# Side-chain edits in a minibinder against a peptidase A2 domain protein

The target was a peptidase A2 domain-containing protein from the Patescibacteria group.

Target sequence: MSAYKYQYSLLPGLEKTGIYAPMLPVTFINNKFEFSTFALVDSGAVRGLISTVIADELELKWQNIPKSVGFTTSGQFIYHKIPKLTVRVEDYEFVISINVAEGINPFKCILGRNDIFQKAKITFEGYKKEFQIEFRNLN

Starting minibinder sequence: SELEEMLEGASDLTQQLVRAFVELRQALRDNRDRARANPEVEVRVRGVPYNPEEIKKALRDLRQYIRILISANPSIGHLEPILQ

A model of the two together, with the target as the first chain:
Amino acid sequence: MSAYKYQYSLLPGLEKTGIYAPMLPVTFINNKFEFSTFALVDSGAVRGLISTVIADELELKWQNIPKSVGFTTSGQFIYHKIPKLTVRVEDYEFVISINVAEGINPFKCILGRNDIFQKAKITFEGYKKEFQIEFRNLN
Amino acid sequence: SELEEMLEGASDLTQQLVRAFVELRQALRDNRDRARANPEVEVRVRGVPYNPEEIKKALRDLRQYIRILISANPSIGHLEPILQ
Repeated sequence: MSAYKYQYSLLPGLEKTGIYAPMLPVTFINNKFEFSTFALVDSGAVRGLISTVIADELELKWQNIPKSVGFTTSGQFIYHKIPKLTVRVEDYEFVISINVAEGINPFKCILGRNDIFQKAKITFEGYKKEFQIEFRNLN
Repeated sequence: SELEEMLEGASDLTQQLVRAFVELRQALRDNRDRARANPEVEVRVRGVPYNPEEIKKALRDLRQYIRILISANPSIGHLEPILQ
């Protein structure tokens, strides 16, 4: 079982706030289209999210998918469900389900319980601002 | 406080983002007249120096991060009104 260790990162654009978060380098793959970014790894998230800008770079044609609408006490958010998207982390590739969310910062994405947490053991050491990911090696 | 009650159960990251948003927003409000008189005025928030435009940019970015977290976790949707 290969384990990869990462440091928390200062949130991009918010460095003066001093807020660190567990940001995982990932590559999303749709056929020949690839997009590499950093994803927030969040056990509080049910399903991961990517922005419409990321979805466009991947040519996911999210506009053709019927929208879903979530409601909060102060408004609504709109998302499009992508049932299968390939993700590569280090040398592991796997398929996840993820939402394309409208109206969010175009370079942000999140991975959560129904995607990355199903593929790997993730250890958070918030005290040290470190996290570790261990993919199950089926080969 | 009311903020602390609203934050109960939210992740550490979510709490940090919301507290930073509230603090920076209040700092901008408290210094509104100074900022209008001098756009380069120094406003310190938790010991870190900002000018008013830096605060405004940070508030935009914090709002976006918090909305992303709420979108991923509806159980904290009650935090969204804070962003107004």

Every structure and every effect on binding described here was computed, and none was measured.

## Helix 4 and the contacts around target Lys16

The first design carried E80N. In helix 4 of the binder, Glu80 had hydrogen-bonded to target Thr72 and Ser74 and rested against the latter. Predicted binding was essentially unchanged, so the starting design remained the incumbent, the best so far and the basis for further edits. Asn80 kept those hydrogen bonds, which suggested that the target's hydroxyl groups did not need a charged partner.

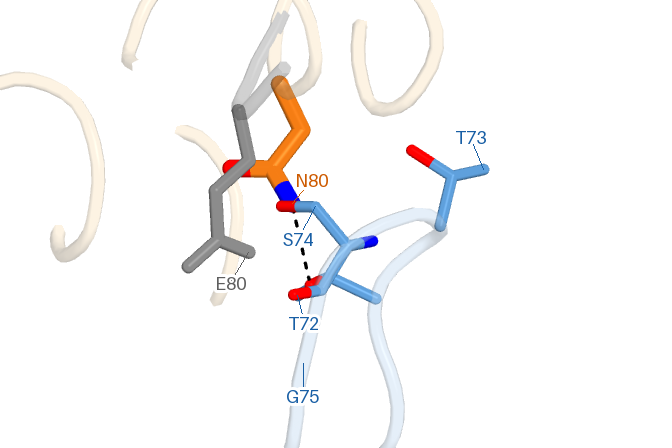
E80N beside target Thr72, Thr73 and Ser74, with the old side chain in gray, the new one in orange and target residues in blue. These views use one predicted model apiece and draw its polar contacts as dashes; the discussion ignores those that don't recur across predictions.

The next design combined R46E and E54N. The binder's loop residue Arg46 had no lasting contact with the target, while Glu54 in helix 3 formed a salt bridge with target Lys16. The modelled interaction got much weaker, and both edits were dropped. Neither new residue engaged the target steadily, and binder Val48, Pro49 and Tyr50 also let go of Lys16. The salt bridge may have held that lysine against the binder's strand, though the two edits were not separated.

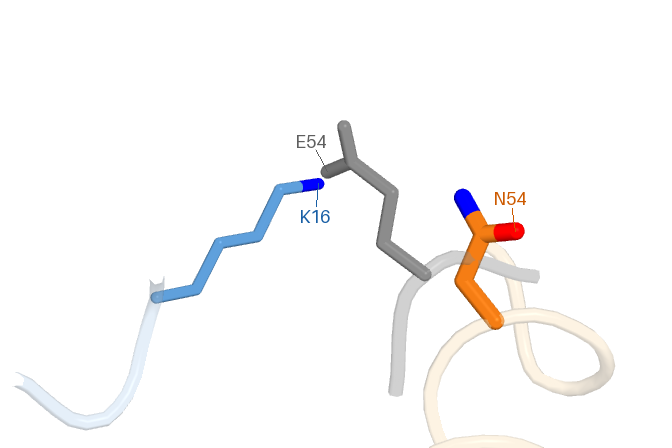
E54N beside target Lys16.

## Helices 2 and 3 near target Leu40

L69D changed a helix 3 leucine that only grazed target Leu40, Asp42 and Ile110. It was expected neither to help nor to hurt, and the incumbent stayed. Asp69 sat near the like charge of target Asp42, and binder Leu13, Tyr65 and Ile68 lost contacts. New hydrogen bonds from binder Tyr50 and Gln64 to the target backbone may have offset those costs.

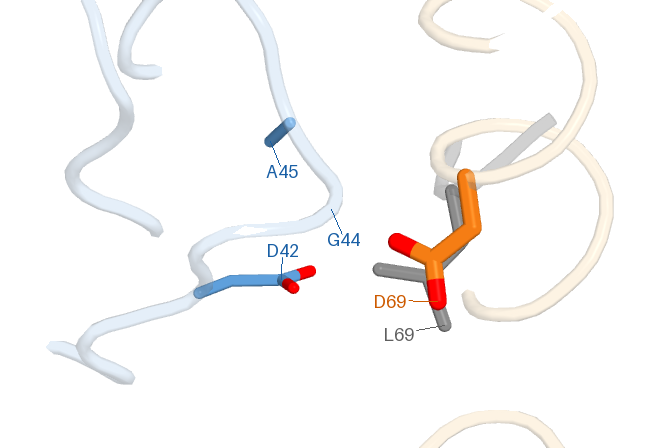
L69D near target Asp42, Gly44 and Ala45, with the old binder superimposed on the new pose.

L17W and P81H came together. Binder Leu17, in helix 2, had lain against target Ile19, and Pro81, in helix 4, had just brushed target Thr73. This design was predicted to bind worse and was set aside. Trp17 reached target Leu11, Ile19 and Leu40, and His81 hydrogen-bonded to Thr73. However, binder Leu13, Gln16 and Glu80 parted from target Ala21, Ile19 and Thr72, respectively. The larger side chains may have gained their contacts at their neighbours' expense.

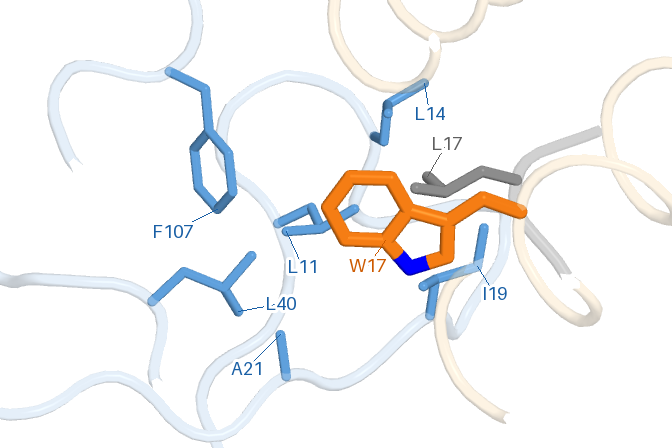
L17W among target Leu11, Ile19, Ala21 and Leu40.

## The loop and strand facing target Lys16 and Thr17

R46L replaced the binder's loop arginine, which had no steady partner on the target. The edit was expected to enhance affinity, and this design became the incumbent. Leu46 made no stable contact either, although binder Leu69 now met target Phe107. The contacts offered no direct explanation for the gain.

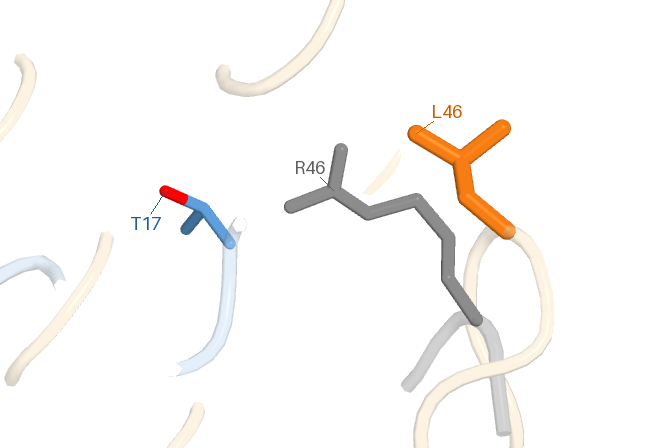
R46L near target Thr17.

Y50W enlarged a ring in the binder's second strand that leaned on target Lys16. The design was predicted to bind more weakly than the incumbent, so Tyr50 stayed. Trp50 covered both Lys16 and Thr17, and binder Leu46 also reached Thr17. Farther away, binder Leu17, Lys57 and Gln64 lost their respective contacts with target Ile19, Gly13 and Pro106. Accommodating the indole may have cost more in this setting than it returned.

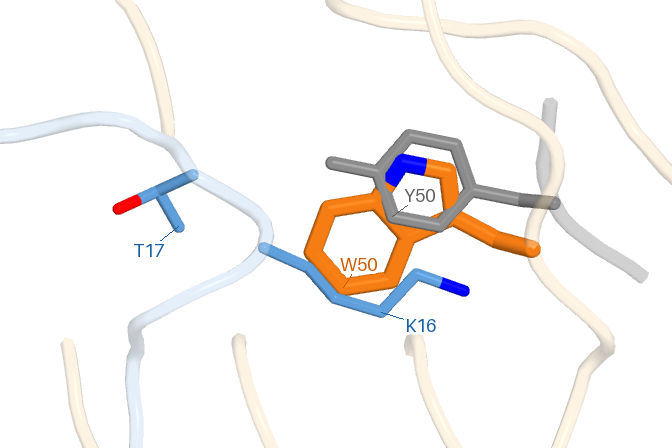
Y50W beside target Lys16 and Thr17.

## Helix 3 and the loop that follows it

Q64M and I68A were paired in helix 3. Binder Gln64 had touched target Pro106, and Ile68 had nestled among target Ile104, Phe107 and Ile110. The modelled interaction got stronger, and both edits joined R46L in the incumbent. Met64 spanned Ile104 and Pro106, while Ala68 kept only Phe107. Elsewhere, binder Leu13 reached target Phe107, Ile70 met target Phe77, and Ser71 gained a backbone hydrogen bond with target Tyr79. A smaller residue at 68 may have let the helix settle while the flexible methionine covered the nonpolar patch, but neither edit could be credited alone.

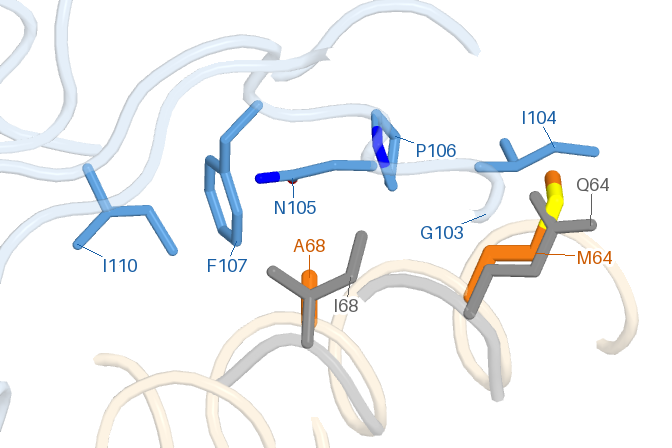
Q64M and I68A against target Ile104, Pro106, Phe107 and Ile110.

A72N and N73L altered the end of that helix. Binder Ala72 had fitted against target Ala45, Leu49 and Ile110, with a main-chain hydrogen bond to Val46. Binder Asn73 had touched target Gly44 and hydrogen-bonded to its backbone. The pair was expected to reduce affinity sharply and was discarded. Asn72 retained only Ala45, and Leu73 lay on Gly44 without the hydrogen bond. Asparagine was plausibly too large and polar for the alanine's niche, and a leucine side chain cannot hydrogen-bond, so either edit could have contributed.

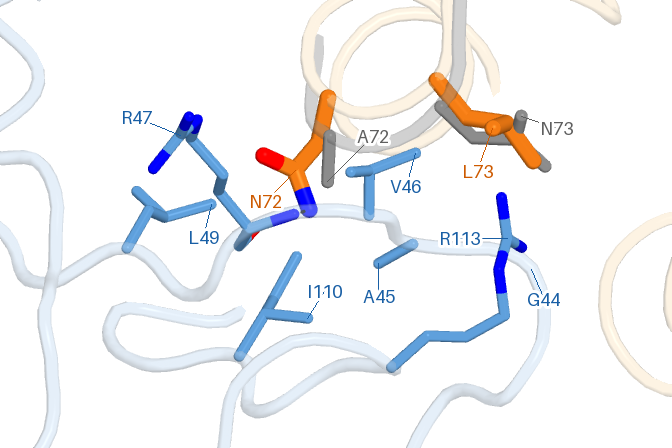
A72N and N73L near target Gly44, Ala45, Val46, Leu49 and Ile110.

N73D on its own turned the amide that bonded to target Gly44 into a carboxylate. Predicted affinity hardly moved, and the incumbent kept Asn73. Asp73 still touched Gly44, but it lost the hydrogen bond and lay near the negative charge of target Asp42. A new main-chain hydrogen bond between binder Ala72 and target Arg47 may have compensated.

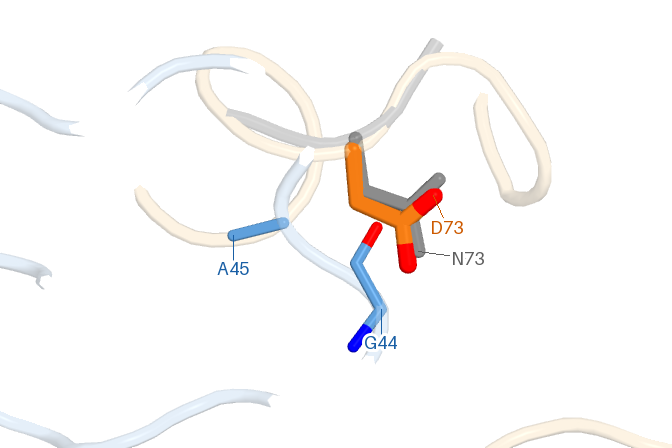
N73D beside target Gly44 and Ala45.

L62V shortened a helix 3 side chain that rested on target Leu14. The design was predicted to bind about as well as the incumbent and was not adopted. Val62 still reached Leu14, so the smaller hydrophobic residue appeared sufficient.

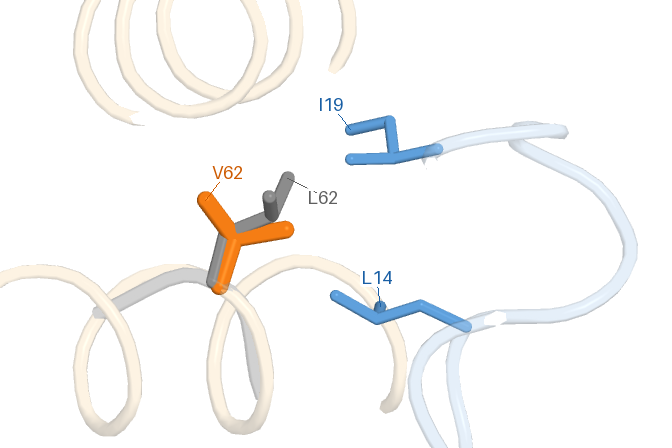
L62V near target Leu14 and Ile19.

Another design joined R67F with L69S. Binder Arg67 had hydrogen-bonded to target Ser74 and lain along Phe77, while binder Leu69 touched target Phe107. Much weaker binding was predicted, and neither edit was kept. The binder shifted on the target, with Phe67 against target Phe71 and Ser69 hydrogen-bonded to target Asp42. Binder Asp61 gained a salt bridge to target Lys108, but binder Leu13, Leu17 and Met64 lost nonpolar contacts. The new polar pairings probably did not repay the lost packing, though which edit moved the binder was unclear.

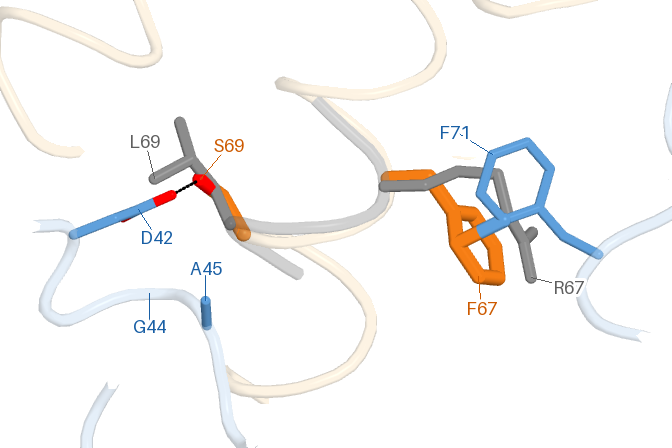
R67F and L69S with target Asp42 and Phe71, the old binder superimposed on the new pose.

N73H put a ring in place of the binder asparagine that bonded to the backbone of target Gly44. This edit was expected to hurt binding, and the incumbent stood. His73 hydrogen-bonded to target Asp42 and touched Gly44 and Ala45, but binder Ala72 lost Ala45 and its main-chain bond to target Val46. Unlike the compact aspartate, histidine seemed to crowd its neighbour out of place.

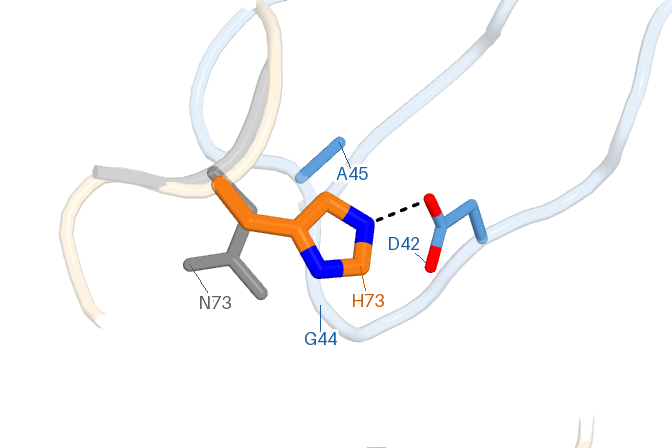
N73H among target Asp42, Gly44 and Ala45.

## Helix 4 and the second strand

E80S trimmed the binder glutamate, which in this incumbent hydrogen-bonded to target Thr72, Thr73 and Ser74. The modelled interaction stayed about as strong, and Glu80 was retained. Ser80 bonded only to Ser74, and binder Arg67 lost its own bond to that residue. Together with E80N, this suggested that the glutamate's wider network added little, perhaps because water can satisfy the same groups.

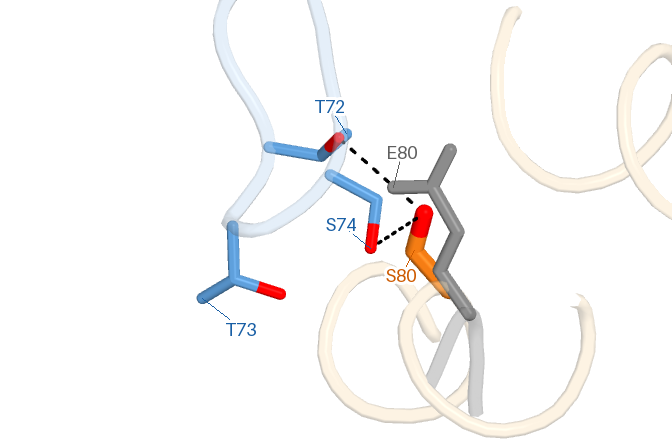
E80S beside target Thr72, Thr73 and Ser74.

Y50W was then made in the incumbent carrying Met64 and Ala68, where binder Tyr50 still leaned on target Lys16. The design was predicted to bind more tightly and became the new incumbent. As before, Trp50 covered Lys16 and Thr17, and binder Leu46 reached Thr17. Binder Val48 and Glu80 gave up some contact, but this time positions 17 and 64 kept their hold on target Ile19 and Pro106. The helix 3 edits may have seated the binder so that it could accept the broader ring, reversing the earlier outcome.

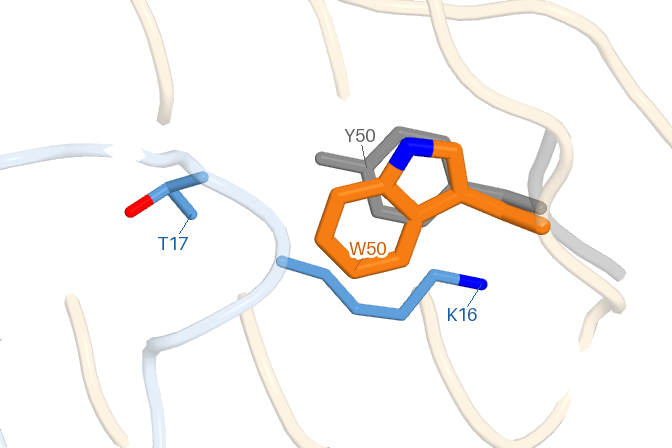
Y50W next to target Lys16 and Thr17.

## Helix 3 between target Leu14 and Pro106

Y65L removed a binder ring that touched target Leu11, Leu14, Pro106 and Phe107 and hydrogen-bonded to the backbone of Pro12. The modelled interaction got weaker, so Tyr65 stayed. Leu65 kept only Leu11 and Phe107, and binder Leu13, Met64 and Leu69 also lost contacts. Leucine probably lacked the reach and the hydroxyl needed to bridge these target loops as fully.

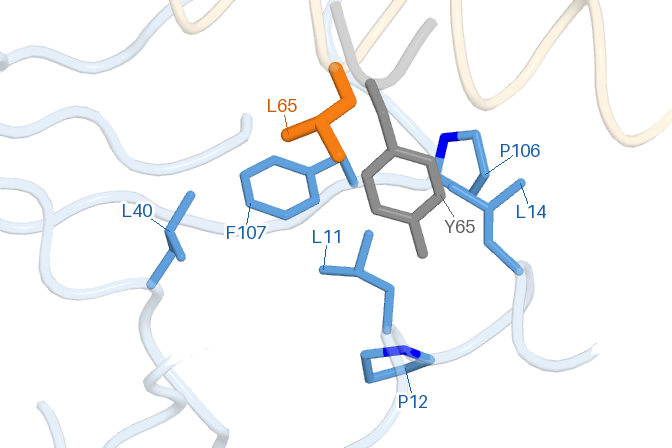
Y65L among target Leu11, Pro12, Leu14, Pro106 and Phe107.

W50T was combined with A58F. Binder Trp50 had covered target Lys16 and Thr17, while Ala58 in helix 3 scarcely reached target Leu14. The design was predicted to bind far worse and was dropped. Thr50 made only glancing contact with Lys16, whereas Phe58 pressed on Leu14 and Lys16. The new ring may have failed to replace the lost one or may itself have crowded the loop, and the paired edits left that open.

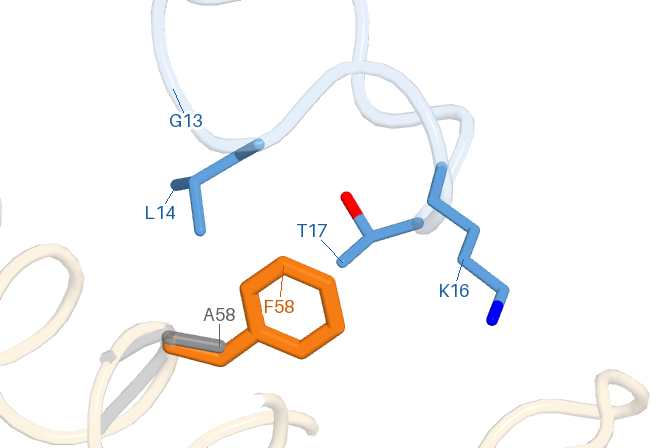
A58F beside target Leu14 and Lys16.

M64E placed a charge where binder Met64 lay across target Ile104 and Pro106. No real change in affinity was predicted, and the incumbent kept methionine. Glu64 touched the same residues, presumably through the nonpolar stem of its side chain, so a fully hydrophobic residue did not seem necessary.

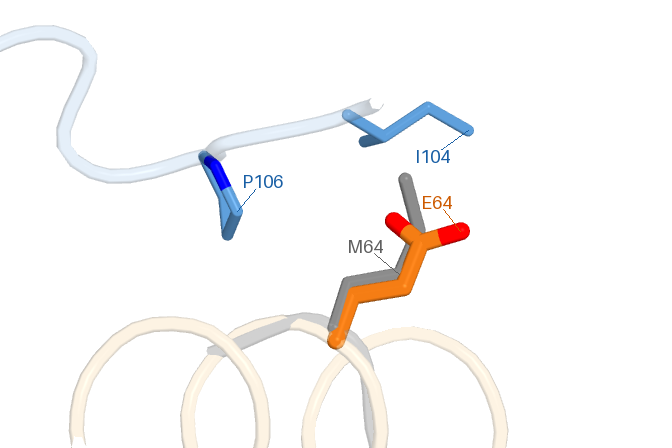
M64E against target Ile104 and Pro106.

## The whole interface

The best design overall carried R46L, Y50W, Q64M and I68A. It was predicted to bind far better than the starting design, and its interface was modelled with confidence.

Its sequence: SELEEMLEGASDLTQQLVRAFVELRQALRDNRDRARANPEVEVRVLGVPWNPEEIKKALRDLRMYIRALISANPSIGHLEPILQ

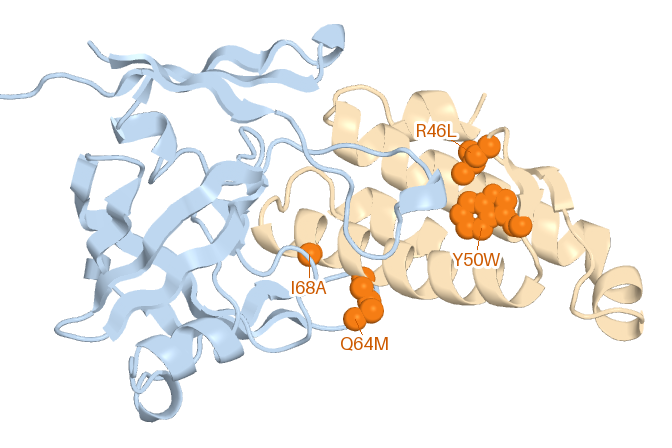
The final complex, with the target in pale blue, the binder in pale orange and the side chains that differ from the start as orange spheres.

The predictions favored a largely nonpolar interface carried by binder helix 3. Tyrosine at 65 bridged the target loops around Leu14 and Phe107, and either leucine or valine served at 62. A long side chain at 64, methionine or glutamate, worked alongside a small alanine at 68. Arg67, Ile70 and Ser71 met target Phe77, while Leu13, Gln16 and Leu17 in helix 2 covered the patch around target Ile19 and Ala21. At the end of helix 3, the models favored keeping alanine at 72 and a compact asparagine or aspartate at 73, preserving the main-chain bond to target Val46.

Around target Lys16, the favored arrangement was leucine at binder position 46, a salt-bridging glutamate at 54 and an aromatic ring at 50, with tryptophan preferred only once positions 64 and 68 had changed. Position 80 accepted each polar residue tried.

The predictions disfavored leucine at 65 and histidine at 73, along with the paired edits that added bulk at 17 and 81 or replaced Glu54, Trp50, Arg67 or Ala72. Several of those designs gained local contacts while losing established ones, so the models favored side chains that filled their own site and left their neighbours in place.